The target is a 4'-phosphopantetheinyl transferase superfamily protein from Neisseria sp.

Target sequence: MTNTTFLPLWLAGSDSAAHYQPQALDEGDRQRLNKHPALAQRADWQVSRFLKQQAAAPVLSLSHSRGAALLAAGSGLGAVGVDIEYLKPRDFAALAQWCCSPQERQWLAQGGWQAEPYYRLWCLKEALIKAAGLAFPADLPQVGLRWRADGSVYLYAAEQEWQGVSARCGDWVLAAVWQSATPFTPQWHCAGEFPQPDGLVFFPATAEGFNRFSDRHSG

Starting minibinder: SFKEKVIAIIKKADDDDDITDAIFELMELLYKEMKESGDSKSKKEIKNAETMLKKIMKDYQQSSN

Folding the sequences together gives this model.
Amino acid sequence: MTNTTFLPLWLAGSDSAAHYQPQALDEGDRQRLNKHPALAQRADWQVSRFLKQQAAAPVLSLSHSRGAALLAAGSGLGAVGVDIEYLKPRDFAALAQWCCSPQERQWLAQGGWQAEPYYRLWCLKEALIKAAGLAFPADLPQVGLRWRADGSVYLYAAEQEWQGVSARCGDWVLAAVWQSATPFTPQWHCAGEFPQPDGLVFFPATAEGFNRFSDRHSG
Amino acid sequence: SFKEKVIAIIKKADDDDDITDAIFELMELLYKEMKESGDSKSKKEIKNAETMLKKIMKDYQQSSN
Repeated sequence: MTNTTFLPLWLAGSDSAAHYQPQALDEGDRQRLNKHPALAQRADWQVSRFLKQQAAAPVLSLSHSRGAALLAAGSGLGAVGVDIEYLKPRDFAALAQWCCSPQERQWLAQGGWQAEPYYRLWCLKEALIKAAGLAFPADLPQVGLRWRADGSVYLYAAEQEWQGVSARCGDWVLAAVWQSATPFTPQWHCAGEFPQPDGLVFFPATAEGFNRFSDRHSG
Repeated sequence: SFKEKVIAIIKKADDDDDITDAIFELMELLYKEMKESGDSKSKKEIKNAETMLKKIMKDYQQSSN
């Protein structure tokens, strides 16, 4: 008998903004809206509040990018962080000088400075910083991927190893990270037409598992 | 100019339309200028912009919930 602990992860895109129900806002969100009425017109507000209403559980971590939102929600799950980002062409070598350890930069360079590996790494770092309560941006190079001698890869933040997952959803990438005595199994809830997660990489990762995604050239 | 580009990126970040994009644009600009600049006035302007980048990124972290 294995006990499975699920991590509920909710995803929606801008098509879900039409399902926004201001009458269903919780008390804190109503007060925010009364104080800042222009929020009601913003897609990120509409989509994220729709997700909060669908999940109907305490918010652990929330992120949004380009009309998409990612929410982790639940009770008794400890520290959890999530991040979602829209993929764009960038000068990834320049960005990595700010954000990455020397080993992470070497890895990105060996892969040819591709967008998907960079954005997946950024999401993991942001998720870790949120989950561990670390300072942003001062902690960015210290947080993220670390390699063992056998080529396996683990997540590091705040003097601890973390577990997590990275995935691609259409033009977005995402990460969720957590710390638990037992591994979590993500439970995906994709609203509307938002794409299902693809290309999942779990951490800690074997060298083979990690290489499957580091060898992808999404361009 | 370098200063005008920094101001434009910061204004974009203040508008909250493209926070991650603005952060990355500033990082790209600062990295280029740090590699190419040699005079003391440019180094001071770069240091000031770096301080503003850290402030924007801190505010982003606080607002992402």

All structures and binding effects here are computed predictions, not measurements, and they may be mistaken.

The first candidate is L53I+S64D. The binder's Leu53 has no steady contact with the target, and its Ser64 only grazes the target's Leu62 and Lys130. Predicted binding is about the same, so the starting design stays as the baseline. Asp64 hydrogen-bonds to target His64, but binder Gln61 loses a hydrogen bond, and the two may cancel.

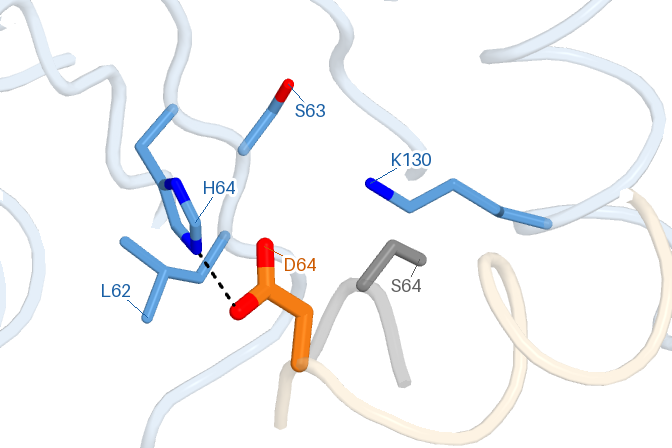
S64D beside target Leu62, His64 and Lys130, with the old side chain in gray, the new one in orange and target residues in blue. Throughout, dashed lines are the polar contacts of just the one model drawn; the discussion ignores those that don't recur across predictions.

Next is F24V+S64N. Binder Phe24 packs against the target's Arg90, Leu95, Tyr118, Tyr119 and Trp122, while Ser64 is peripheral. This is a far poorer predicted binder and is dropped. Val24 misses both tyrosines, Asn64 only skims the surface, and polar links to target Arg66 and Glu85 disappear. Valine is probably too small for the space the ring fills.

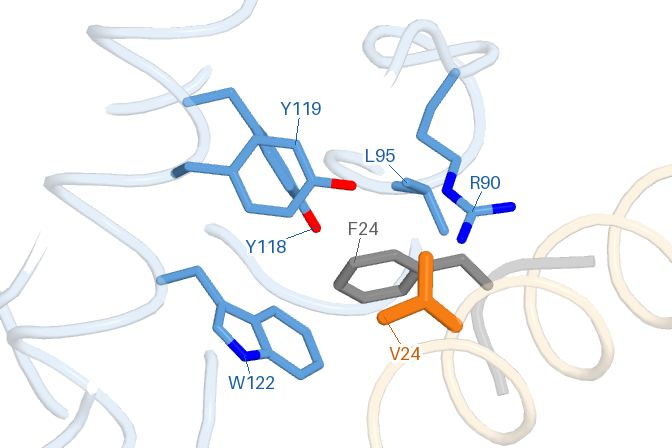
F24V among target Arg90, Leu95, Tyr118, Tyr119 and Trp122.

In M34K+Q61F, the binder's Met34 starts out against target Trp98, and its Gln61 rests on target Phe136 and hydrogen-bonds to the Leu134 backbone. The candidate is expected to be a stronger binder and becomes the baseline. Lys34 makes no steady contact, while Phe61 packs against target Ile129, Lys130 and Phe136. Covering that largely hydrophobic patch is the likelier source of the gain.

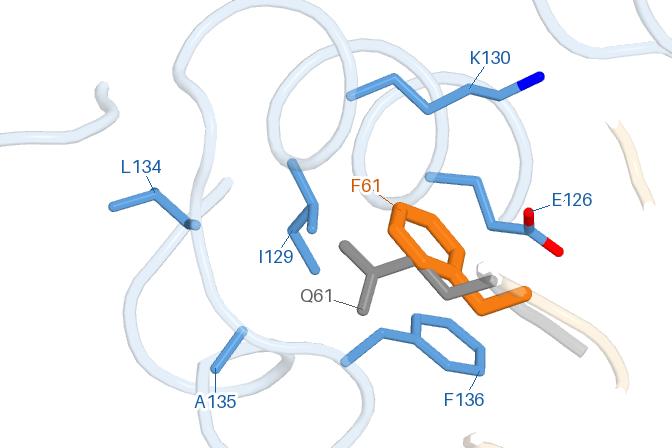
Q61F with target Ile129, Lys130, Leu134 and Phe136.

F24V+Y31I replaces the binder's Phe24, in its site by target Leu95 and Trp122, and Tyr31, which lies on target Ala94 and Gln97. A much weaker binder is expected, and the baseline stands. No reliable bound pose emerges, so there are no new contacts to read. Swapping two broad rings for smaller branched side chains plausibly removes too much packing.

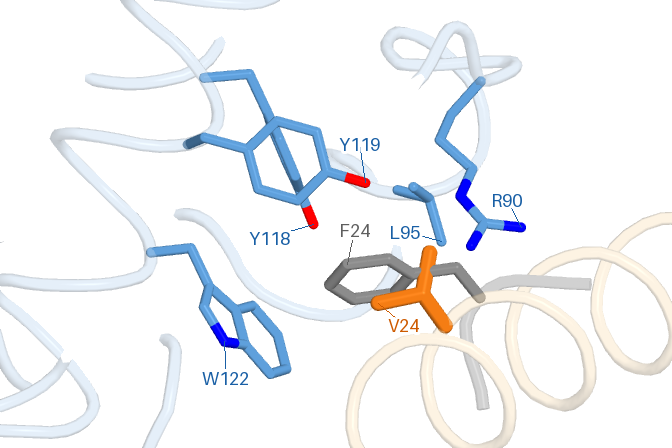
F24V with target Arg90, Leu95, Trp122 and the neighboring tyrosines.

D17E+D21R changes two binder aspartates. Asp17 makes a backbone hydrogen bond with target Arg42, and Asp21 forms salt bridges with target Arg66, Lys88 and Arg90. The result is a poorer predicted binder and is set aside. Glu17 pairs with Arg42 but sits near the target's like-charged Asp44, and Arg21 merely brushes Arg90. Facing a basic cluster with a positive charge is the likely problem.

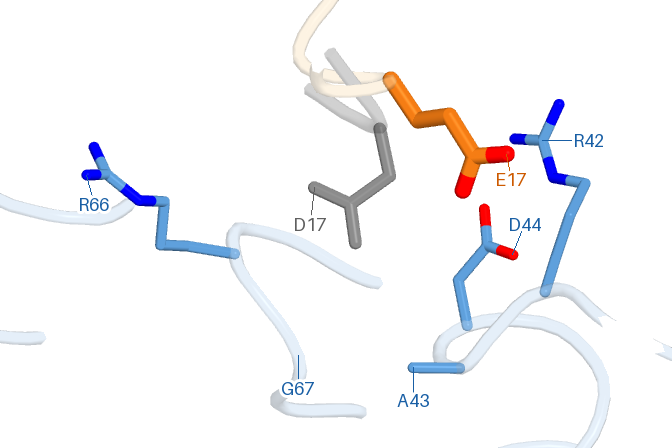
D17E near target Arg42, Asp44 and Arg66.

D17H+N65W again alters binder Asp17, by target Arg42, along with the terminal Asn65, which lightly touches target Arg32, Arg49, Leu62 and Lys130. Expected binding hardly moves, and neither mutation is kept. His17 rests on Arg42, and Trp65 spreads over target Arg32, Leu39, Arg42, Asp44, Trp45 and His64. The contacts don't explain why so much added packing brings no gain.

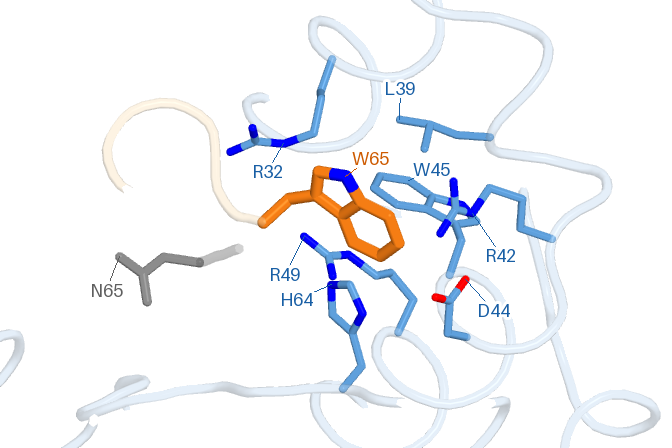
N65W with target Arg32, Leu39, Arg42, Asp44, Trp45 and His64.

With D16G+E28K, the binder gives up Asp16, which grazes target Arg42, and Glu28, which salt-bridges to target Arg90 and hydrogen-bonds to the Asp91 backbone. It is expected to bind far more weakly and is discarded. Gly16 has no steady contact, and Lys28 lies on target Asp91 and Ala94 without either polar link. Those losses probably matter, and glycine may also loosen the helix.

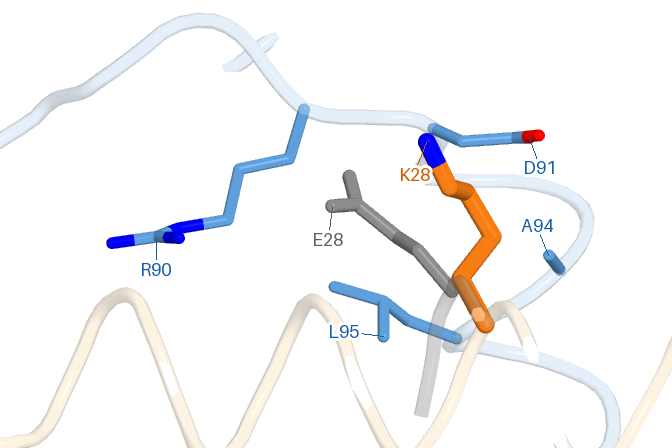
E28K beside target Arg90, Asp91 and Ala94.

Then comes T20R+N65Q. Binder Thr20 hydrogen-bonds to target Glu85, and Asn65 makes only glancing contacts. This is a better predicted binder, so both mutations join the baseline. Arg20 salt-bridges to Glu85, packs on target Ser65 and hydrogen-bonds to the target's His64 backbone, while Gln65 settles against target Lys130. Binder Asp16 also gains bonds to target Arg42 and His64. Arginine's charge and reach seem to suit Glu85, though the credit may be shared.

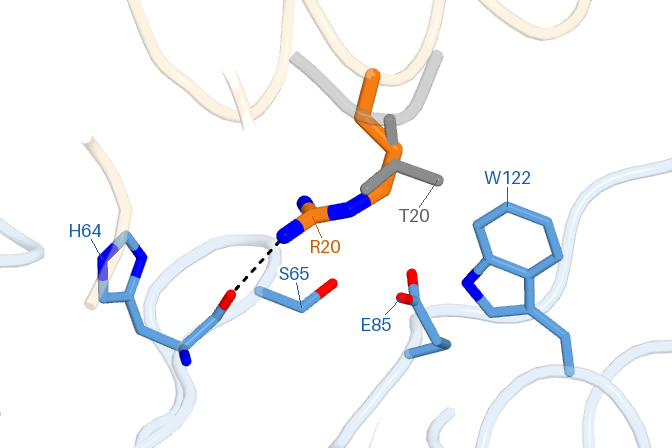
T20R with target His64, Ser65 and Glu85.

D21N+E28I removes the binder's acids at Asp21, paired with target Arg66, Lys88 and Arg90, and at Glu28, bonded to the target's Asp91 backbone. The prediction is a weaker binder, and the baseline holds. Asn21 keeps just a hydrogen bond to Arg90, and Ile28 packs on target Asp91, Ala94 and Leu95. Hydrophobic contact apparently cannot replace the lost polar pairing.

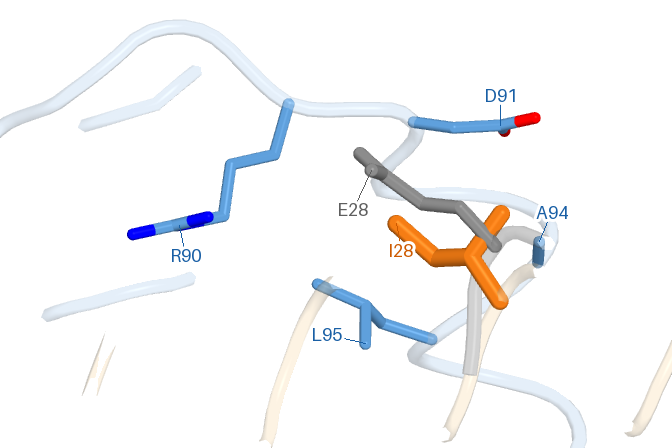
E28I against target Arg90, Asp91, Ala94 and Leu95.

In D17E+Y31W, binder Asp17 begins hydrogen-bonded to the target's Arg66 backbone, with Tyr31 on target Ala94 and Gln97. The candidate is a comparable predicted binder and is not adopted. Trp31 covers the same residues, suggesting that either ring serves. Glu17 gains a salt bridge to Arg66 as binder Asp21 loses its own, which looks like an even trade.

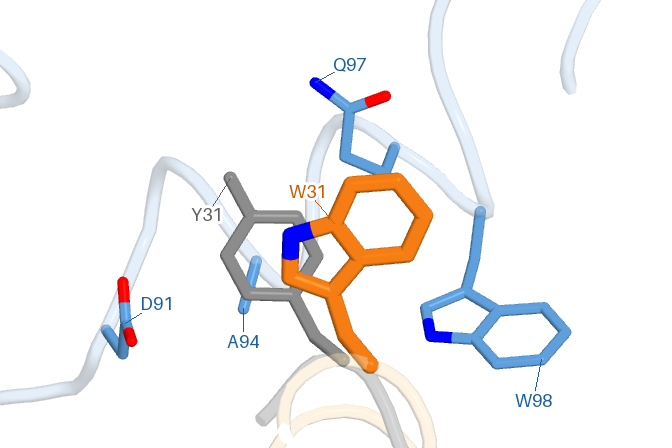
Y31W over target Ala94 and Gln97.

Y31R+K58P takes binder Tyr31 off target Ala94 and Gln97 and replaces Lys58, which is in faint contact with target Phe136 and Pro137. This is expected to be a much weaker binder and goes no further. The model finds no dependable pose. Proline could disrupt the binder's third helix, and arginine may substitute badly for the ring, but the effects cannot be separated.

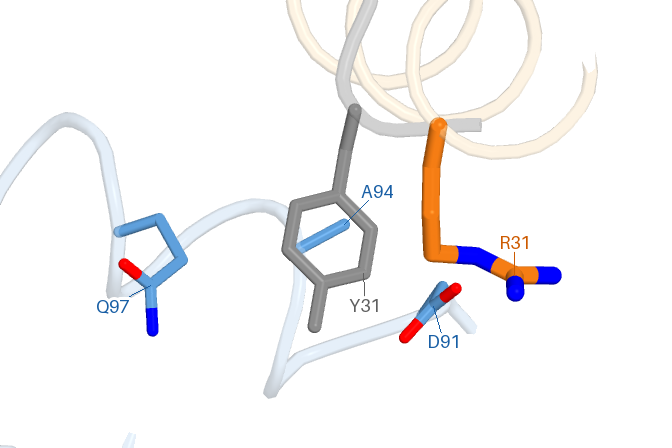
Y31R laid onto the earlier design's pose, by target Asp91, Ala94 and Gln97.

For K54V+Y60M, the binder's Lys54 sits against target Pro137, and its Tyr60 only brushes target Glu126 and Phe136. Predicted binding stays level, leaving the baseline unchanged. Val54 still meets Pro137, so that contact probably needs no charge. Met60 packs on Phe136, while binder Arg20 exchanges its bond to target His64 for a salt bridge to Glu126.

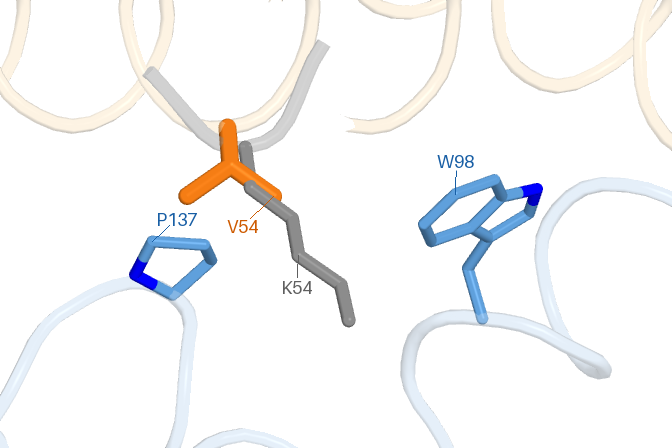
K54V near target Trp98 and Pro137.

L30V+E50T mutates binder Leu30 and Glu50, both of which pack against target Trp98. A stronger binder is expected, and this becomes the baseline. Val30 and Thr50 still touch Trp98, so the contacts offer no clear explanation. Shorter side chains may fit the indole better, or removing a charge beside it may help.

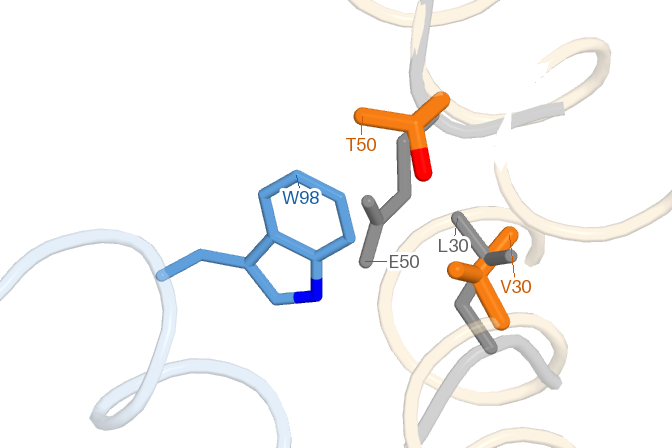
L30V and E50T around target Trp98.

F24A+M27N concerns binder Phe24, now on target Arg90, Leu95 and Trp122, and Met27, on target Leu95, Trp98 and Cys99. It makes a far poorer predicted binder and is not kept. Ala24 loses Trp122, Asn27 retains only Trp98, and binder Val30, Thr50 and Lys54 lose their target contacts. Small or polar residues probably leave this hydrophobic center underfilled.

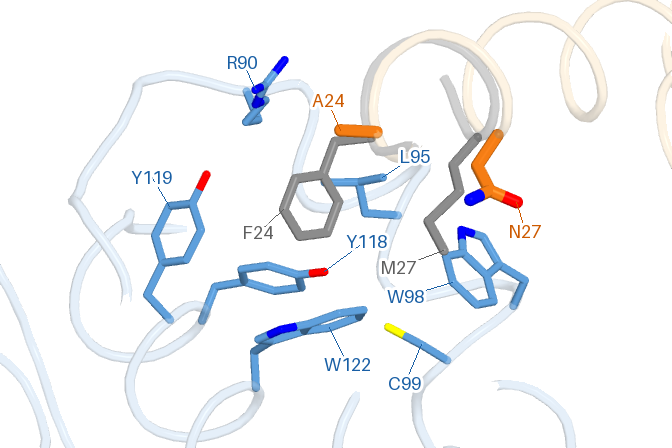
F24A and M27N with target Arg90, Leu95, Trp98, Cys99 and Trp122.

D21N+L26V pairs a mutation at binder Asp21, salt-bridged to target Lys88 and Arg90, with one at Leu26, which has no steady target contact. Binding is expected to be weaker, so the baseline remains. Asn21 hydrogen-bonds to both partners but lacks the charge. That fits the other Asp21 replacements, although Val26 could also affect the binder's own packing.

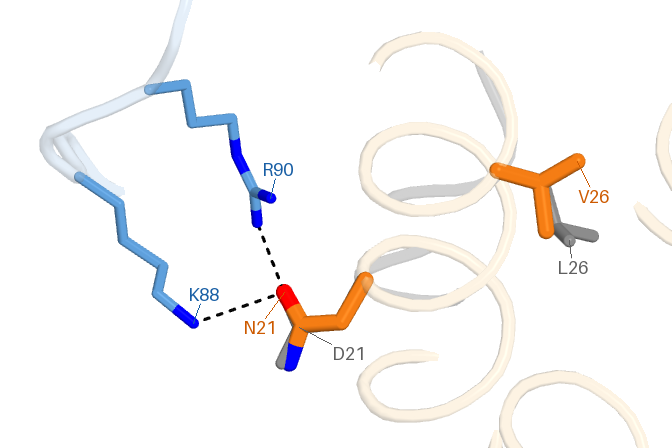
D21N and L26V, with target Lys88 and Arg90.

M52L+K54V changes binder Met52, which makes no lasting target contact, and Lys54, next to target Pro137. The candidate is neither a better nor a poorer predicted binder and is left aside. Leu52 stays off the interface and Val54 keeps the proline contact, again suggesting that position 54 is tolerant.

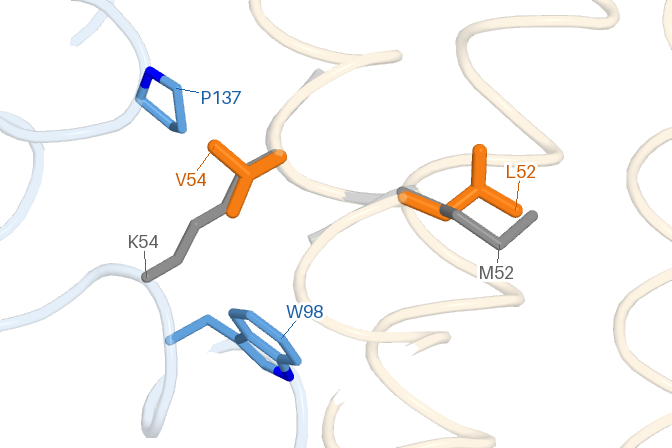
K54V and M52L, with target Trp98 and Pro137.

In I56L+Y60M, binder Ile56 has no steady partner on the target, and Tyr60 skims target Glu126 and Phe136. Expected strength is much the same, and the baseline is retained. Leu56 gains no contact. Met60 packs on Phe136, perhaps offset by the loss of the Arg20 bond to target His64 and the Gln65 contact with target Lys130.

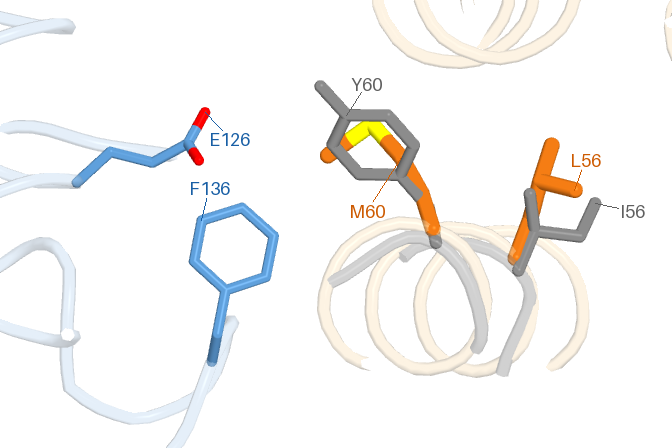
Y60M and I56L, with target Glu126 and Phe136.

F24K+F61K replaces binder Phe24, on target Arg90, Leu95 and Trp122, and Phe61, on target Ile129, Lys130 and Phe136. The outcome is a far poorer predicted binder, which is rejected. No credible pose is found. Each lysine would bring positive charge to a hydrophobic site beside a basic target residue, a likely mismatch.

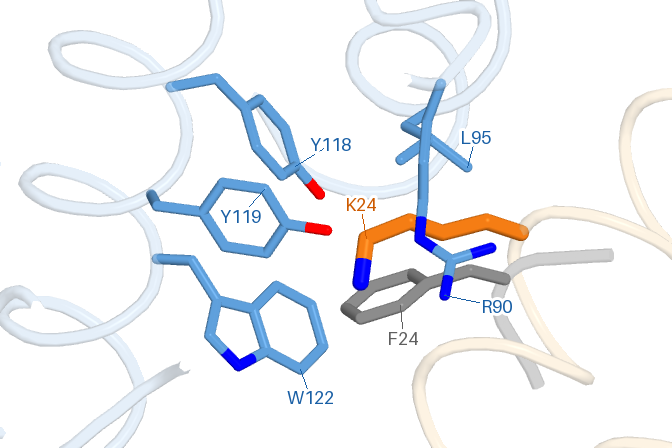
F24K laid onto the earlier design's pose, among target Arg90, Leu95, Tyr118, Tyr119 and Trp122.

The best design overall carries T20R+L30V+M34K+E50T+Q61F+N65Q. It has a confidently modelled interface and is expected to be a much stronger binder than the starting design.

Final sequence: SFKEKVIAIIKKADDDDDIRDAIFELMELVYKEKKESGDSKSKKEIKNATTMLKKIMKDYFQSSQ

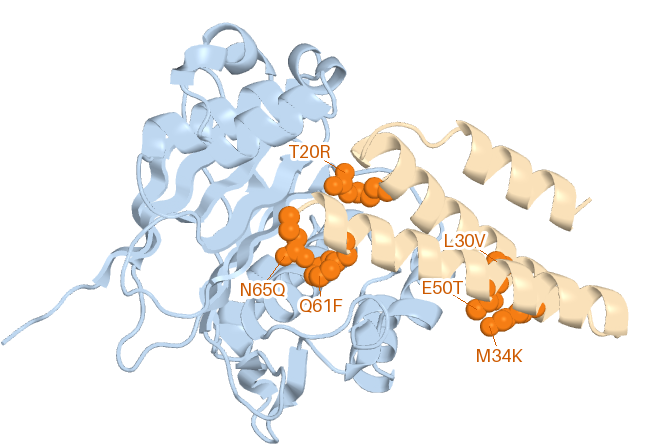
The final complex, with the target in pale blue, the binder in pale orange and side chains that differ from the start as orange spheres.

Mutations come in pairs throughout, so the preference at any single position is an inference. The predictions favor a hydrophobic center, with binder Phe24 on target Leu95 and Trp122, Met27 on Leu95, Trp98 and Cys99, and compact side chains at binder positions 30 and 50 against Trp98. They also favor an aromatic ring at binder position 31, over target Ala94 and Gln97, and Phe61 on the target's Ile129 and Phe136, with binder Met57 alongside.

Around that center, the predictions favor complementary polar groups: binder Arg20 for target Glu85, Asp21 for target Lys88 and Arg90, and Glu28 for the target's Asp91 backbone. Binder positions 17, 52, 53, 54, 56 and 60 appear to tolerate the substitutions tried. The changes to avoid, on these predictions, are shrinking Phe24, putting polar or charged residues in place of Phe24, Met27 or Phe61, losing the ring at 31, removing the acids at 21 and 28, and probably placing proline or glycine in the helices.